# Antibody Fv designs against an MpsC domain protein

The target is a bacterial Na+-translocating membrane potential-generating system MpsC domain-containing protein, possibly just one domain of it.

Target sequence: MINEIKKNGKIIDELVTFFLKKKYHQLKMDLNYSQEKTIITIFLGKLTDREFDLIKECFSQKRDRAMEEYGWVLMGESEVSAELNLVGMCVDEFRMERIEEDFVMIELTRYH

Starting Fv, with each chain numbered sequentially: VH: DVQLKQSGPGLVQPSQSLSITCTVSGFPLTKYHIHWVRQSPGKGLEWLGVIWAGGSTNYNAAFISRLTISKDNSKSQVFFKMNSLQANDTGIYYCGRTKSYGPILYWGQGTSVTVSS VL: DIQMTQTTSSLSASLGDRVTISCRASQDITIHLNWYQQKPDGTVKLLIYYISNLRSGVPSRFSGSGSGTDYSLTISNLEQEDIATYFCQQSKELPATFGGGTKLEIK

The predicted pose of the binder on its target:
């Protein structure tokens, strides 16, 4: 059974829930799935410097395989979790870039 | 209101130094990065280096021995100096601004440089 | 270093045509592919960033696509003002590198 597809679904759910709850209602997301890895790209509009830094901090955590397994259980609960920290525990690399003040790119890489 | 205006000589003799000043307006050099790119007939567009908002630099390895980028934040000026010019250094030299890593959104008008025989 | 290749150096087309300019990276650059327009007077402008995002003020007849190592810029309904040289560029890592350019002319 391919668990990576289901894991990616949980990550997307968490991301959408978080950004919509924070009222980022115009977001663009792209998912590129291959045998080796998943790359999730998120495009957002304007963020304040503080918002940018807070989001960046959530993704700056090192991936922890033990905590990641716990995170999959939490993401699967009936209550919607809105914590980007759960996503951060599941990714290997991240990159955030800003085009001026009005466009933000987030690139998350997860090796299978 | 964001502008990058370039000055510098158009004709340089072999083995001499090239100096270009990129004077910026509409933003502080303490919050943005300034890149240098040239266009030459033989090599097309080449990235030469960057001075970061904090003052540190990175250079293309092919130019690191003869290229210096510096700035004066209070004067809103970035200084490009390249030594030991040769004929194949003929081209158009641009400065450009980025907010972070990524594409160059604002470009200077370019400085045409000819290195005569 | 990542090499960017534009195999077509020059392209002639008629007004109203749809043209496509190709770009290939020597390795996977994910979304970090940008397109620039250089007008005959030497002015350089960013057109498209991260494969397909149009810079504000760029006409909607411009579009970008691609993934991995293969990318393209498409201009629909070609206009006189589109006479320019078009460069792809990777921003995945330093040094930033550019394709050789494709000069577009109206015949």
């Amino acid at each position: 059974m391919i668990n990576e597809i289901k894991k990616n679904g949980k990550i997307i759910d968490e991301l959408v829930t978080f950004f919509l709850k924070k009222k980022y209602h115009q977001l663009k997301m792209d998912l590129n799935y291959s045998q080796e890895k998943t790359i999730i790209t998120i495009f957002l509009g304007k963020l304040t410097d503080r918002e940018f830094d807070l989001i960046k901090e959530c993704f700056s955590q090192k991936r922890d395989r033990a905590m990641e397994e716990y995170g999959w259980v939490l993401m699967g609960e009936s209550e919607v979790s809105a914590e980007l920290n759960l996503v951060g525990m599941c990714v290997d690399e991240f990159r955030m870039e800003r085009i001026e003040e009005d466009f933000v790119m987030i690139e998350l890489t997860r090796y299978h | 209101d964001v502008q990058l205006k370039q000055s510098g000589p158009g004709l340089v003799q072999p083995s001499q130094s090239l100096s270009i000043t990129c004077t910026v307006s509409g933003f502080p050099l303490t919050k943005y990065h300034i890149h240098w790119v040239r266009q030459s007939p033989g090599k097309g567009l080449e990235w030469l280096g960057v001075i970061w908002a904090g003052g540190s630099t990175n250079y293309n390895a092919a130019f690191i021995s003869r290229l210096t980028i510096s700035k004066d934040n209070s004067k809103s000026q970035v200084f490009f100096k390249m030594n030991s010019l040769q004929a194949n250094d003929t081209g158009i030299y641009y400065c450009g601004r980025t907010k972070s890593y990524g594409p160059i959104l604002y470009w200077g008008q370019g400085t045409s440089v000819t290195v005569s025989s | 270093d990542i090499q960017m290749t534009q195999t077509t150096s020059s392209l002639s087309a008629s007004l109203g045509d749809r043209v496509t300019i190709s770009c290939r990276a020597s390795q996977d650059i994910t979304i970090h592919l940008n397109w620039y327009q250089q007008k005959p007077d030497g002015t350089v402008k960013l057109l498209i960033y991260y494969i397909s995002n149009l810079r504000s003020g760029v006409p909607s007849r411009f579009s970008g696509s691609g993934s991995g190592t293969d990318y393209s810029l498409t201009i629909s309904n070609l206009e006189q003002e589109d006479i320019a040289t078009y460069f792809c560029q990777q921003s995945k890592e330093l040094p930033a590198t550019f394709g050789g350019g494709t000069k577009l002319e109206i015949k």

All structures and effects described here come from computation, not experiment.

## 1. Light S91Y

What is modeled in this case is light S91Y, and it appears to impair binding severely. In the starting design, the backbone of light S91 in CDR-L3 hydrogen-bonds to target R95. The variant yields no reliable complex, perhaps because a tyrosine ring cannot fit in the serine's place. The starting design remains the incumbent.

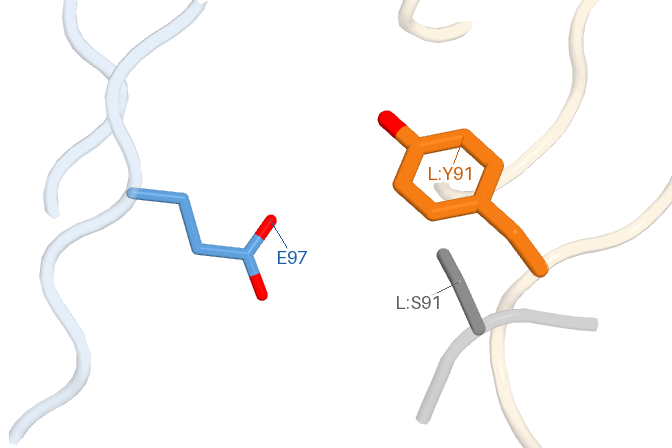
Light S91Y near target E97, with the old side chain gray, the new one orange and target residues blue. Here and below, any dashes link polar atoms that lie close in one sampled model; the discussion ignores those that don't recur across predictions.

## 2. Heavy K99Y

Here heavy K99Y keeps predicted binding steady. The CDR-H3 lysine touches target R98 and E100 and forms a salt bridge with target E101, but its charge lies close to that of R98. Tyrosine rests against target F52, E97 and R98, giving up both the attraction and the repulsion. These changes may cancel, and the mutation is not kept.

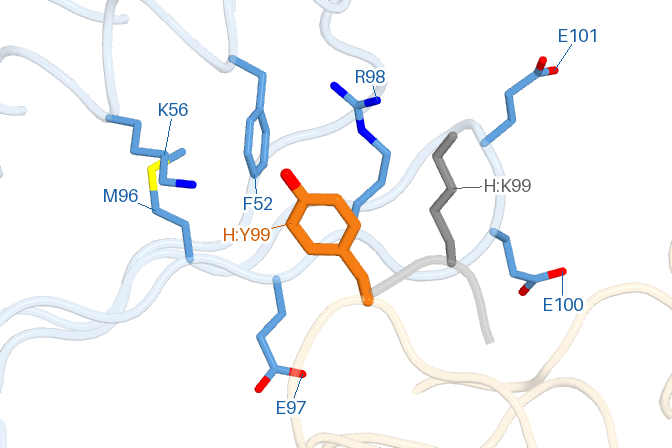
Heavy K99Y with target F52, E97, R98, E100 and E101.

## 3. Heavy K99Y and light Y50T

When heavy K99Y and light Y50T are modeled together, the complex is strongly destabilized, and no dependable pose emerges. Heavy K99Y alone is neutral, which points to light Y50T. That CDR-L2 tyrosine covers target F43, I99, F103 and M105 and hydrogen-bonds to target E97. Threonine is probably too short to cover this hydrophobic patch. The incumbent stays.

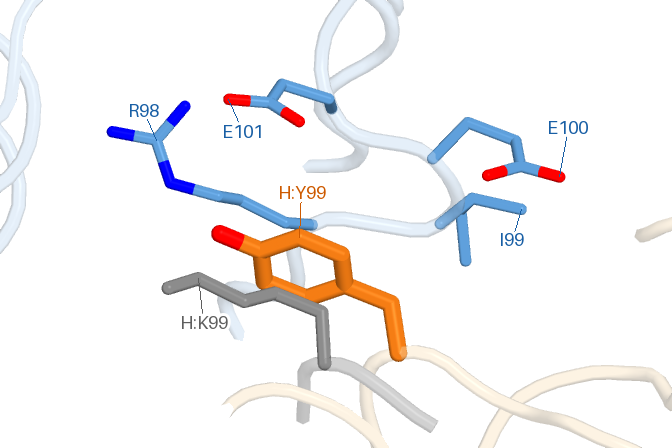
Heavy K99Y beside target R98, I99, E100 and E101.

## 4. Heavy K99R and light T30P

The predicted interaction between the target and the heavy K99R, light T30P variant is essentially unaffected. Arginine keeps the salt bridge to target E101 and adds another to target D49, yet still sits near the positive target R98. In CDR-L1, proline preserves the threonine's contact with target I39 but loses its hydrogen bond to target E107. A gain may offset a loss, and neither mutation is kept.

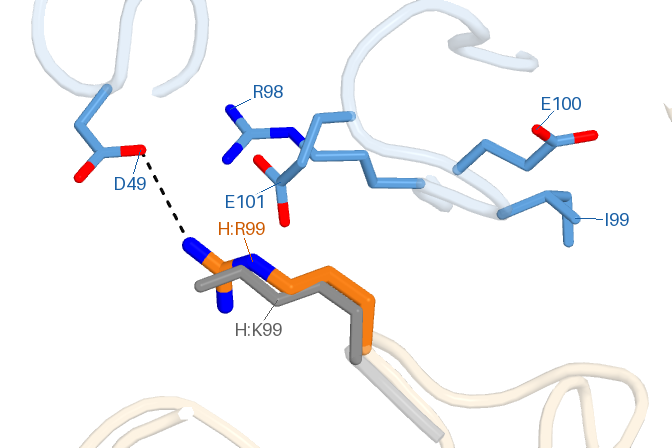
Heavy K99R with target D49, R98, E100 and E101.

## 5. Heavy S100D

As long as heavy S100D is included, the binder is expected to outbind the incumbent. The CDR-H3 serine hydrogen-bonds to the backbone of target R98. Aspartate retains that bond, adds a salt bridge to the R98 side chain and touches target E97. Pairing with the arginine's charge likely explains the gain, although light Y49 and S56 also pick up hydrogen bonds to target E100. This design becomes the incumbent.

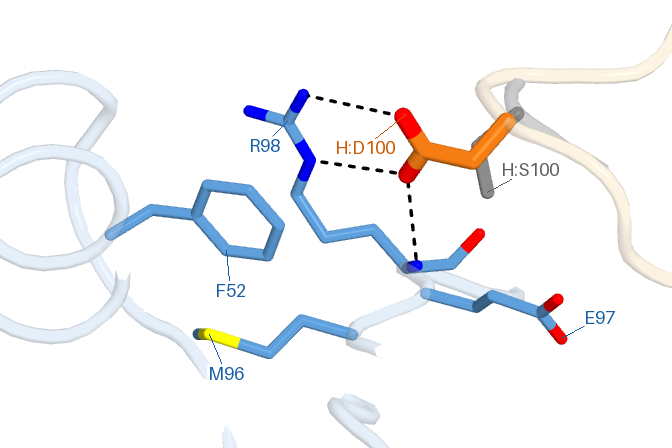
Heavy S100D with target F52, M96, E97 and R98.

## 6. Light K92Y

What is modeled in this case is light K92Y, and it appears to leave binding unaffected. This CDR-L3 position hydrogen-bonds to target R95 through its backbone, which tyrosine does equally well. The ring also leans on R95, but light H32 and S91 lose their contacts with that arginine, so the net gain may be negligible. The lysine stays.

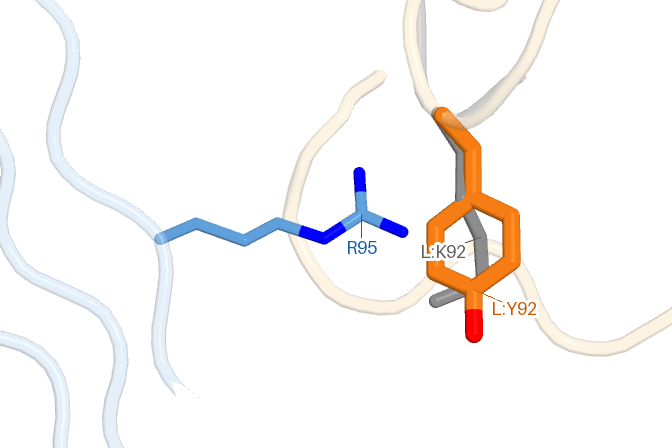
Light K92Y beside target R95.

## 7. Heavy G102L

Here heavy G102L holds computed binding about level. The CDR-H3 glycine only grazes target E97, and leucine only grazes target I99, so the added side chain seems to find little to grip. Contacts with target E100 shift from the light chain to the heavy chain. The incumbent is unchanged.

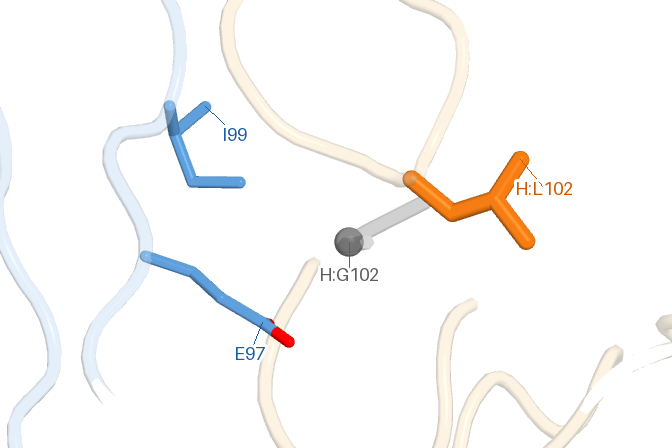
Heavy G102L near target E97 and I99.

## 8. Heavy Y32R

When heavy Y32R is modeled, the complex is about as stable as before. This CDR-H1 tyrosine has no consistent target contact in the incumbent. Arginine forms a salt bridge with target E101, while light Y49 and S56 let go of target E100. The new ion pair may be too exposed to water to add much, and the mutation is dropped.

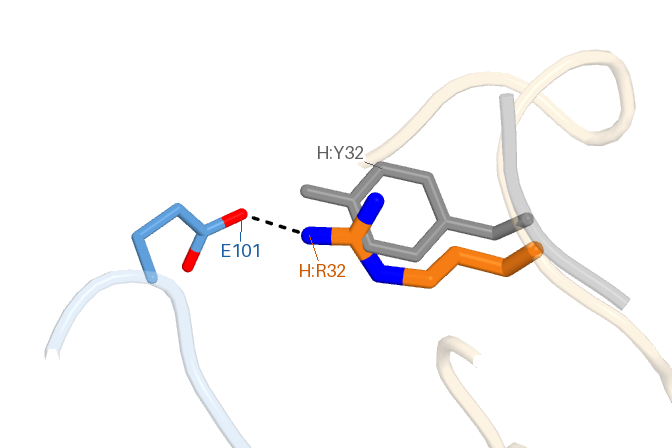
Heavy Y32R beside target E101.

## 9. Heavy P103I

The interaction between the target and the heavy P103I variant is predicted to benefit. Proline and isoleucine both lie against target I99 from CDR-H3, so the contacts alone do not explain the gain. The branched side chain may fit that hydrophobic surface more closely, or removing proline may relax the loop. This design becomes the incumbent, carrying heavy S100D with it.

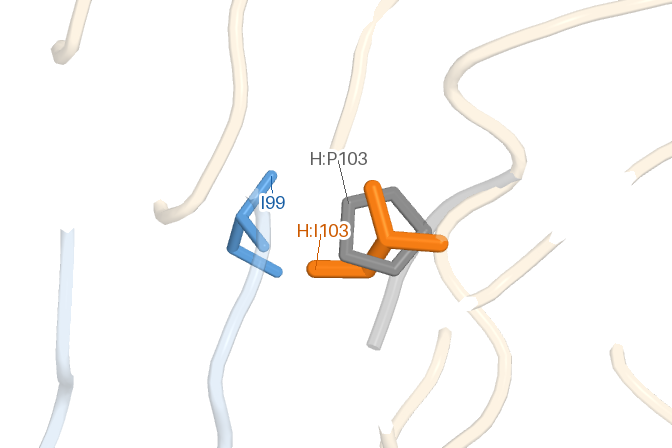
Heavy P103I against target I99.

## 10. Light Y50M

With light Y50M included, the binder is expected to track the incumbent closely. Methionine loses the tyrosine's contact with target F43 and its hydrogen bond to target E97, but still touches target E97, I99, F103 and M105. Considered alongside the threonine in design 3, this suggests that hydrophobic reach matters more here than the ring or hydroxyl. The tyrosine stays.

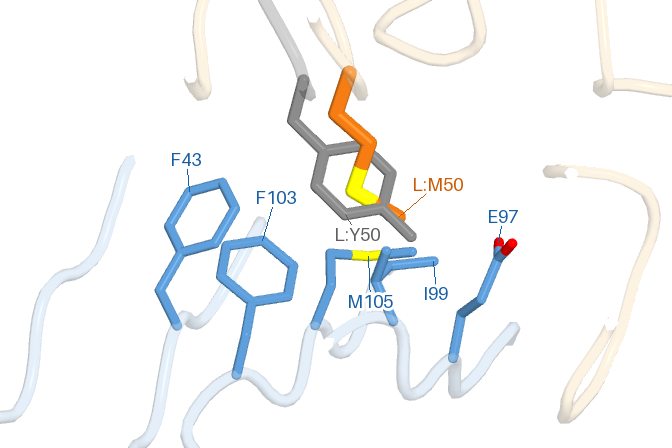
Light Y50M with target F43, E97, I99, F103 and M105.

## 11. Heavy D100W and light I31L

What is modeled in this case is heavy D100W with light I31L, and the pair appears to weaken binding drastically. No trustworthy pose results. Tryptophan removes the charge that pairs with target R98 and adds considerable bulk. Leucine reshapes a CDR-L1 side chain that sits against target T41, F43 and M105. Either could be responsible, and both are discarded.

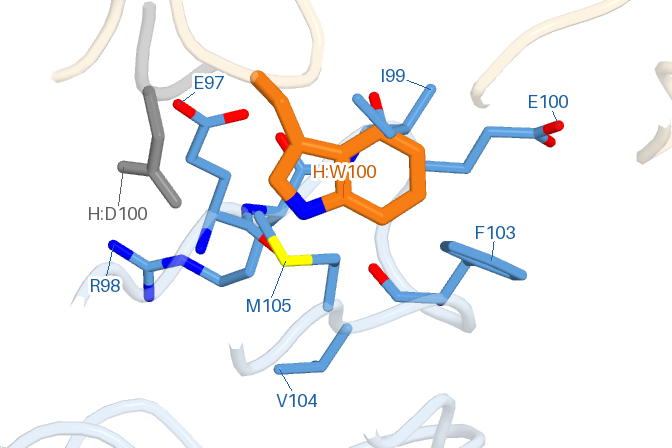
Heavy D100W near target E97, R98 and I99, with the variant laid onto the earlier design's pose.

## 12. Heavy D100K

Here heavy D100K sharply lowers predicted binding. Lysine still touches target E97 but loses both the salt bridge and the backbone hydrogen bond to target R98. Heavy K99 also parts from R98, and light Y50 from target I99. Another positive charge near the arginine plausibly pushes CDR-H3 away. The aspartate stays.

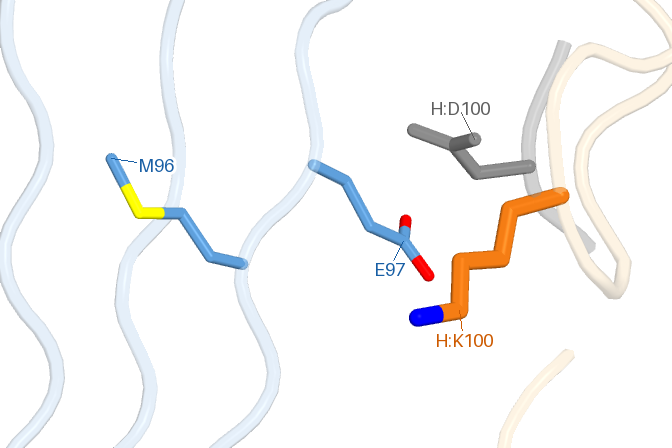
Heavy D100K near target M96 and E97, with the old binder laid onto the new pose.

## 13. Heavy I103F and light I31T

When heavy I103F and light I31T are modeled together, the complex is greatly destabilized and has no credible pose. Phenylalanine may be too large for the isoleucine's place against target I99. Threonine offers a smaller, more polar surface to target F43 and M105. Their effects cannot be separated, and the incumbent stands.

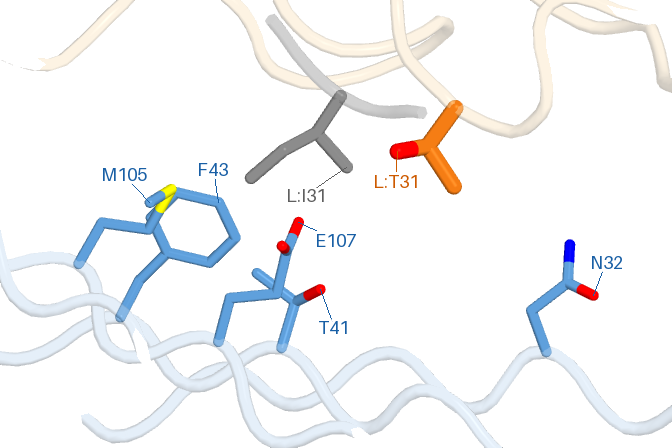
Light I31T with target T41, F43 and M105.

## 14. Light I31P and K92E

The modeled interaction between the target and the light I31P, K92E variant suffers. Proline makes only glancing contact with target T41, F43 and E107, leaving target M105, and light T30 loses its hydrogen bond to E107. Glutamate keeps the backbone bond to target R95 without forming a salt bridge. The contacts hint at a disturbed CDR-L1, but neither mutation is tested alone. Neither is kept.

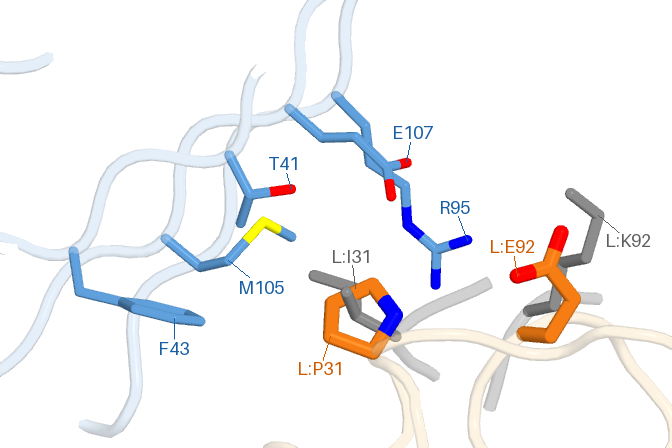
Light I31P and K92E with target T41, F43, R95, M105 and E107.

## 15. Light T30R and N53Y

As long as light T30R and N53Y are included, the binder is predicted to outperform the incumbent. Where threonine only hydrogen-bonds to target E107, arginine forms a salt bridge with it, hydrogen-bonds to target T41 and lies along target I39. In CDR-L2, tyrosine extends the asparagine's contact with target F103 to target F43. Light Y49 and S56 also regain target E100. Both mutations look chemically suitable, though their shares of the gain are unknown, and both are kept.

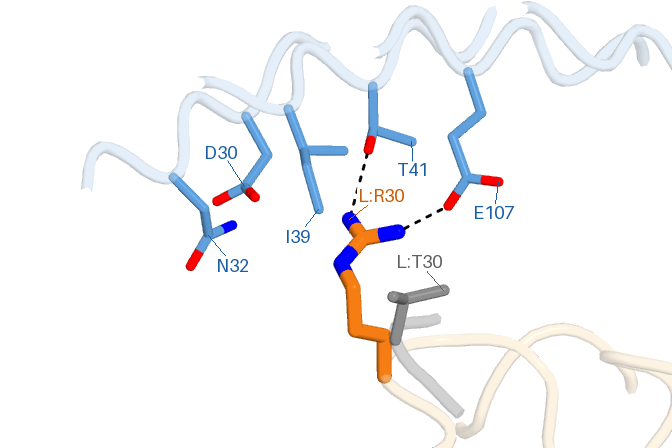
Light T30R with target I39, T41 and E107.

## What the target wants from a binder

Design 15 is the best overall, combining heavy S100D and P103I with light T30R and N53Y. It is predicted to bind far better than the starting Fv.

Final sequence: VH: DVQLKQSGPGLVQPSQSLSITCTVSGFPLTKYHIHWVRQSPGKGLEWLGVIWAGGSTNYNAAFISRLTISKDNSKSQVFFKMNSLQANDTGIYYCGRTKDYGIILYWGQGTSVTVSS VL: DIQMTQTTSSLSASLGDRVTISCRASQDIRIHLNWYQQKPDGTVKLLIYYISYLRSGVPSRFSGSGSGTDYSLTISNLEQEDIATYFCQQSKELPATFGGGTKLEIK

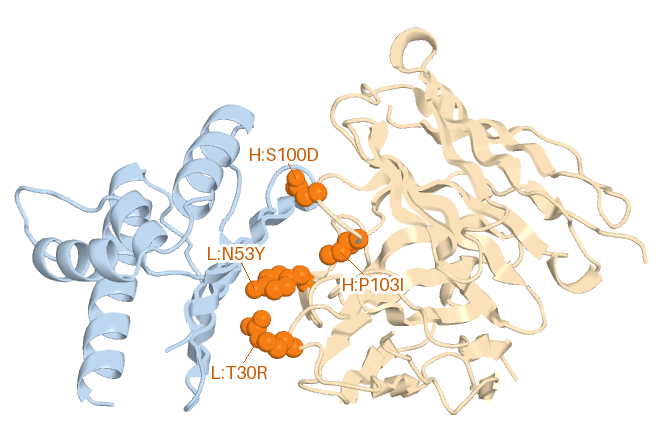
The final complex, with the target pale blue, the binder pale orange and side chains that differ from the start as orange spheres.

The predictions favor covering the hydrophobic strand surface formed by target F43, I99, F103 and M105. Light Y49, Y50 and Y53 supply aromatic rings, with methionine tolerated at light 50, while light 31 and heavy 103 suit isoleucine. Around this patch, they favor aspartate at heavy 100 for target R98 and, as part of a paired change, arginine at light 30 for target E107. Light H32 also bonds to E107, and the backbones of light 91 and 92 hold target R95.

They disfavor positive charge at heavy 100, a bulky ring at light 91 and probably a short side chain at light 50. Every design replacing light I31 fares worse, though each carries a second mutation. Extra salt bridges from heavy 32 or 99, or added bulk at heavy 102 or light 92, bring no evident predicted gain.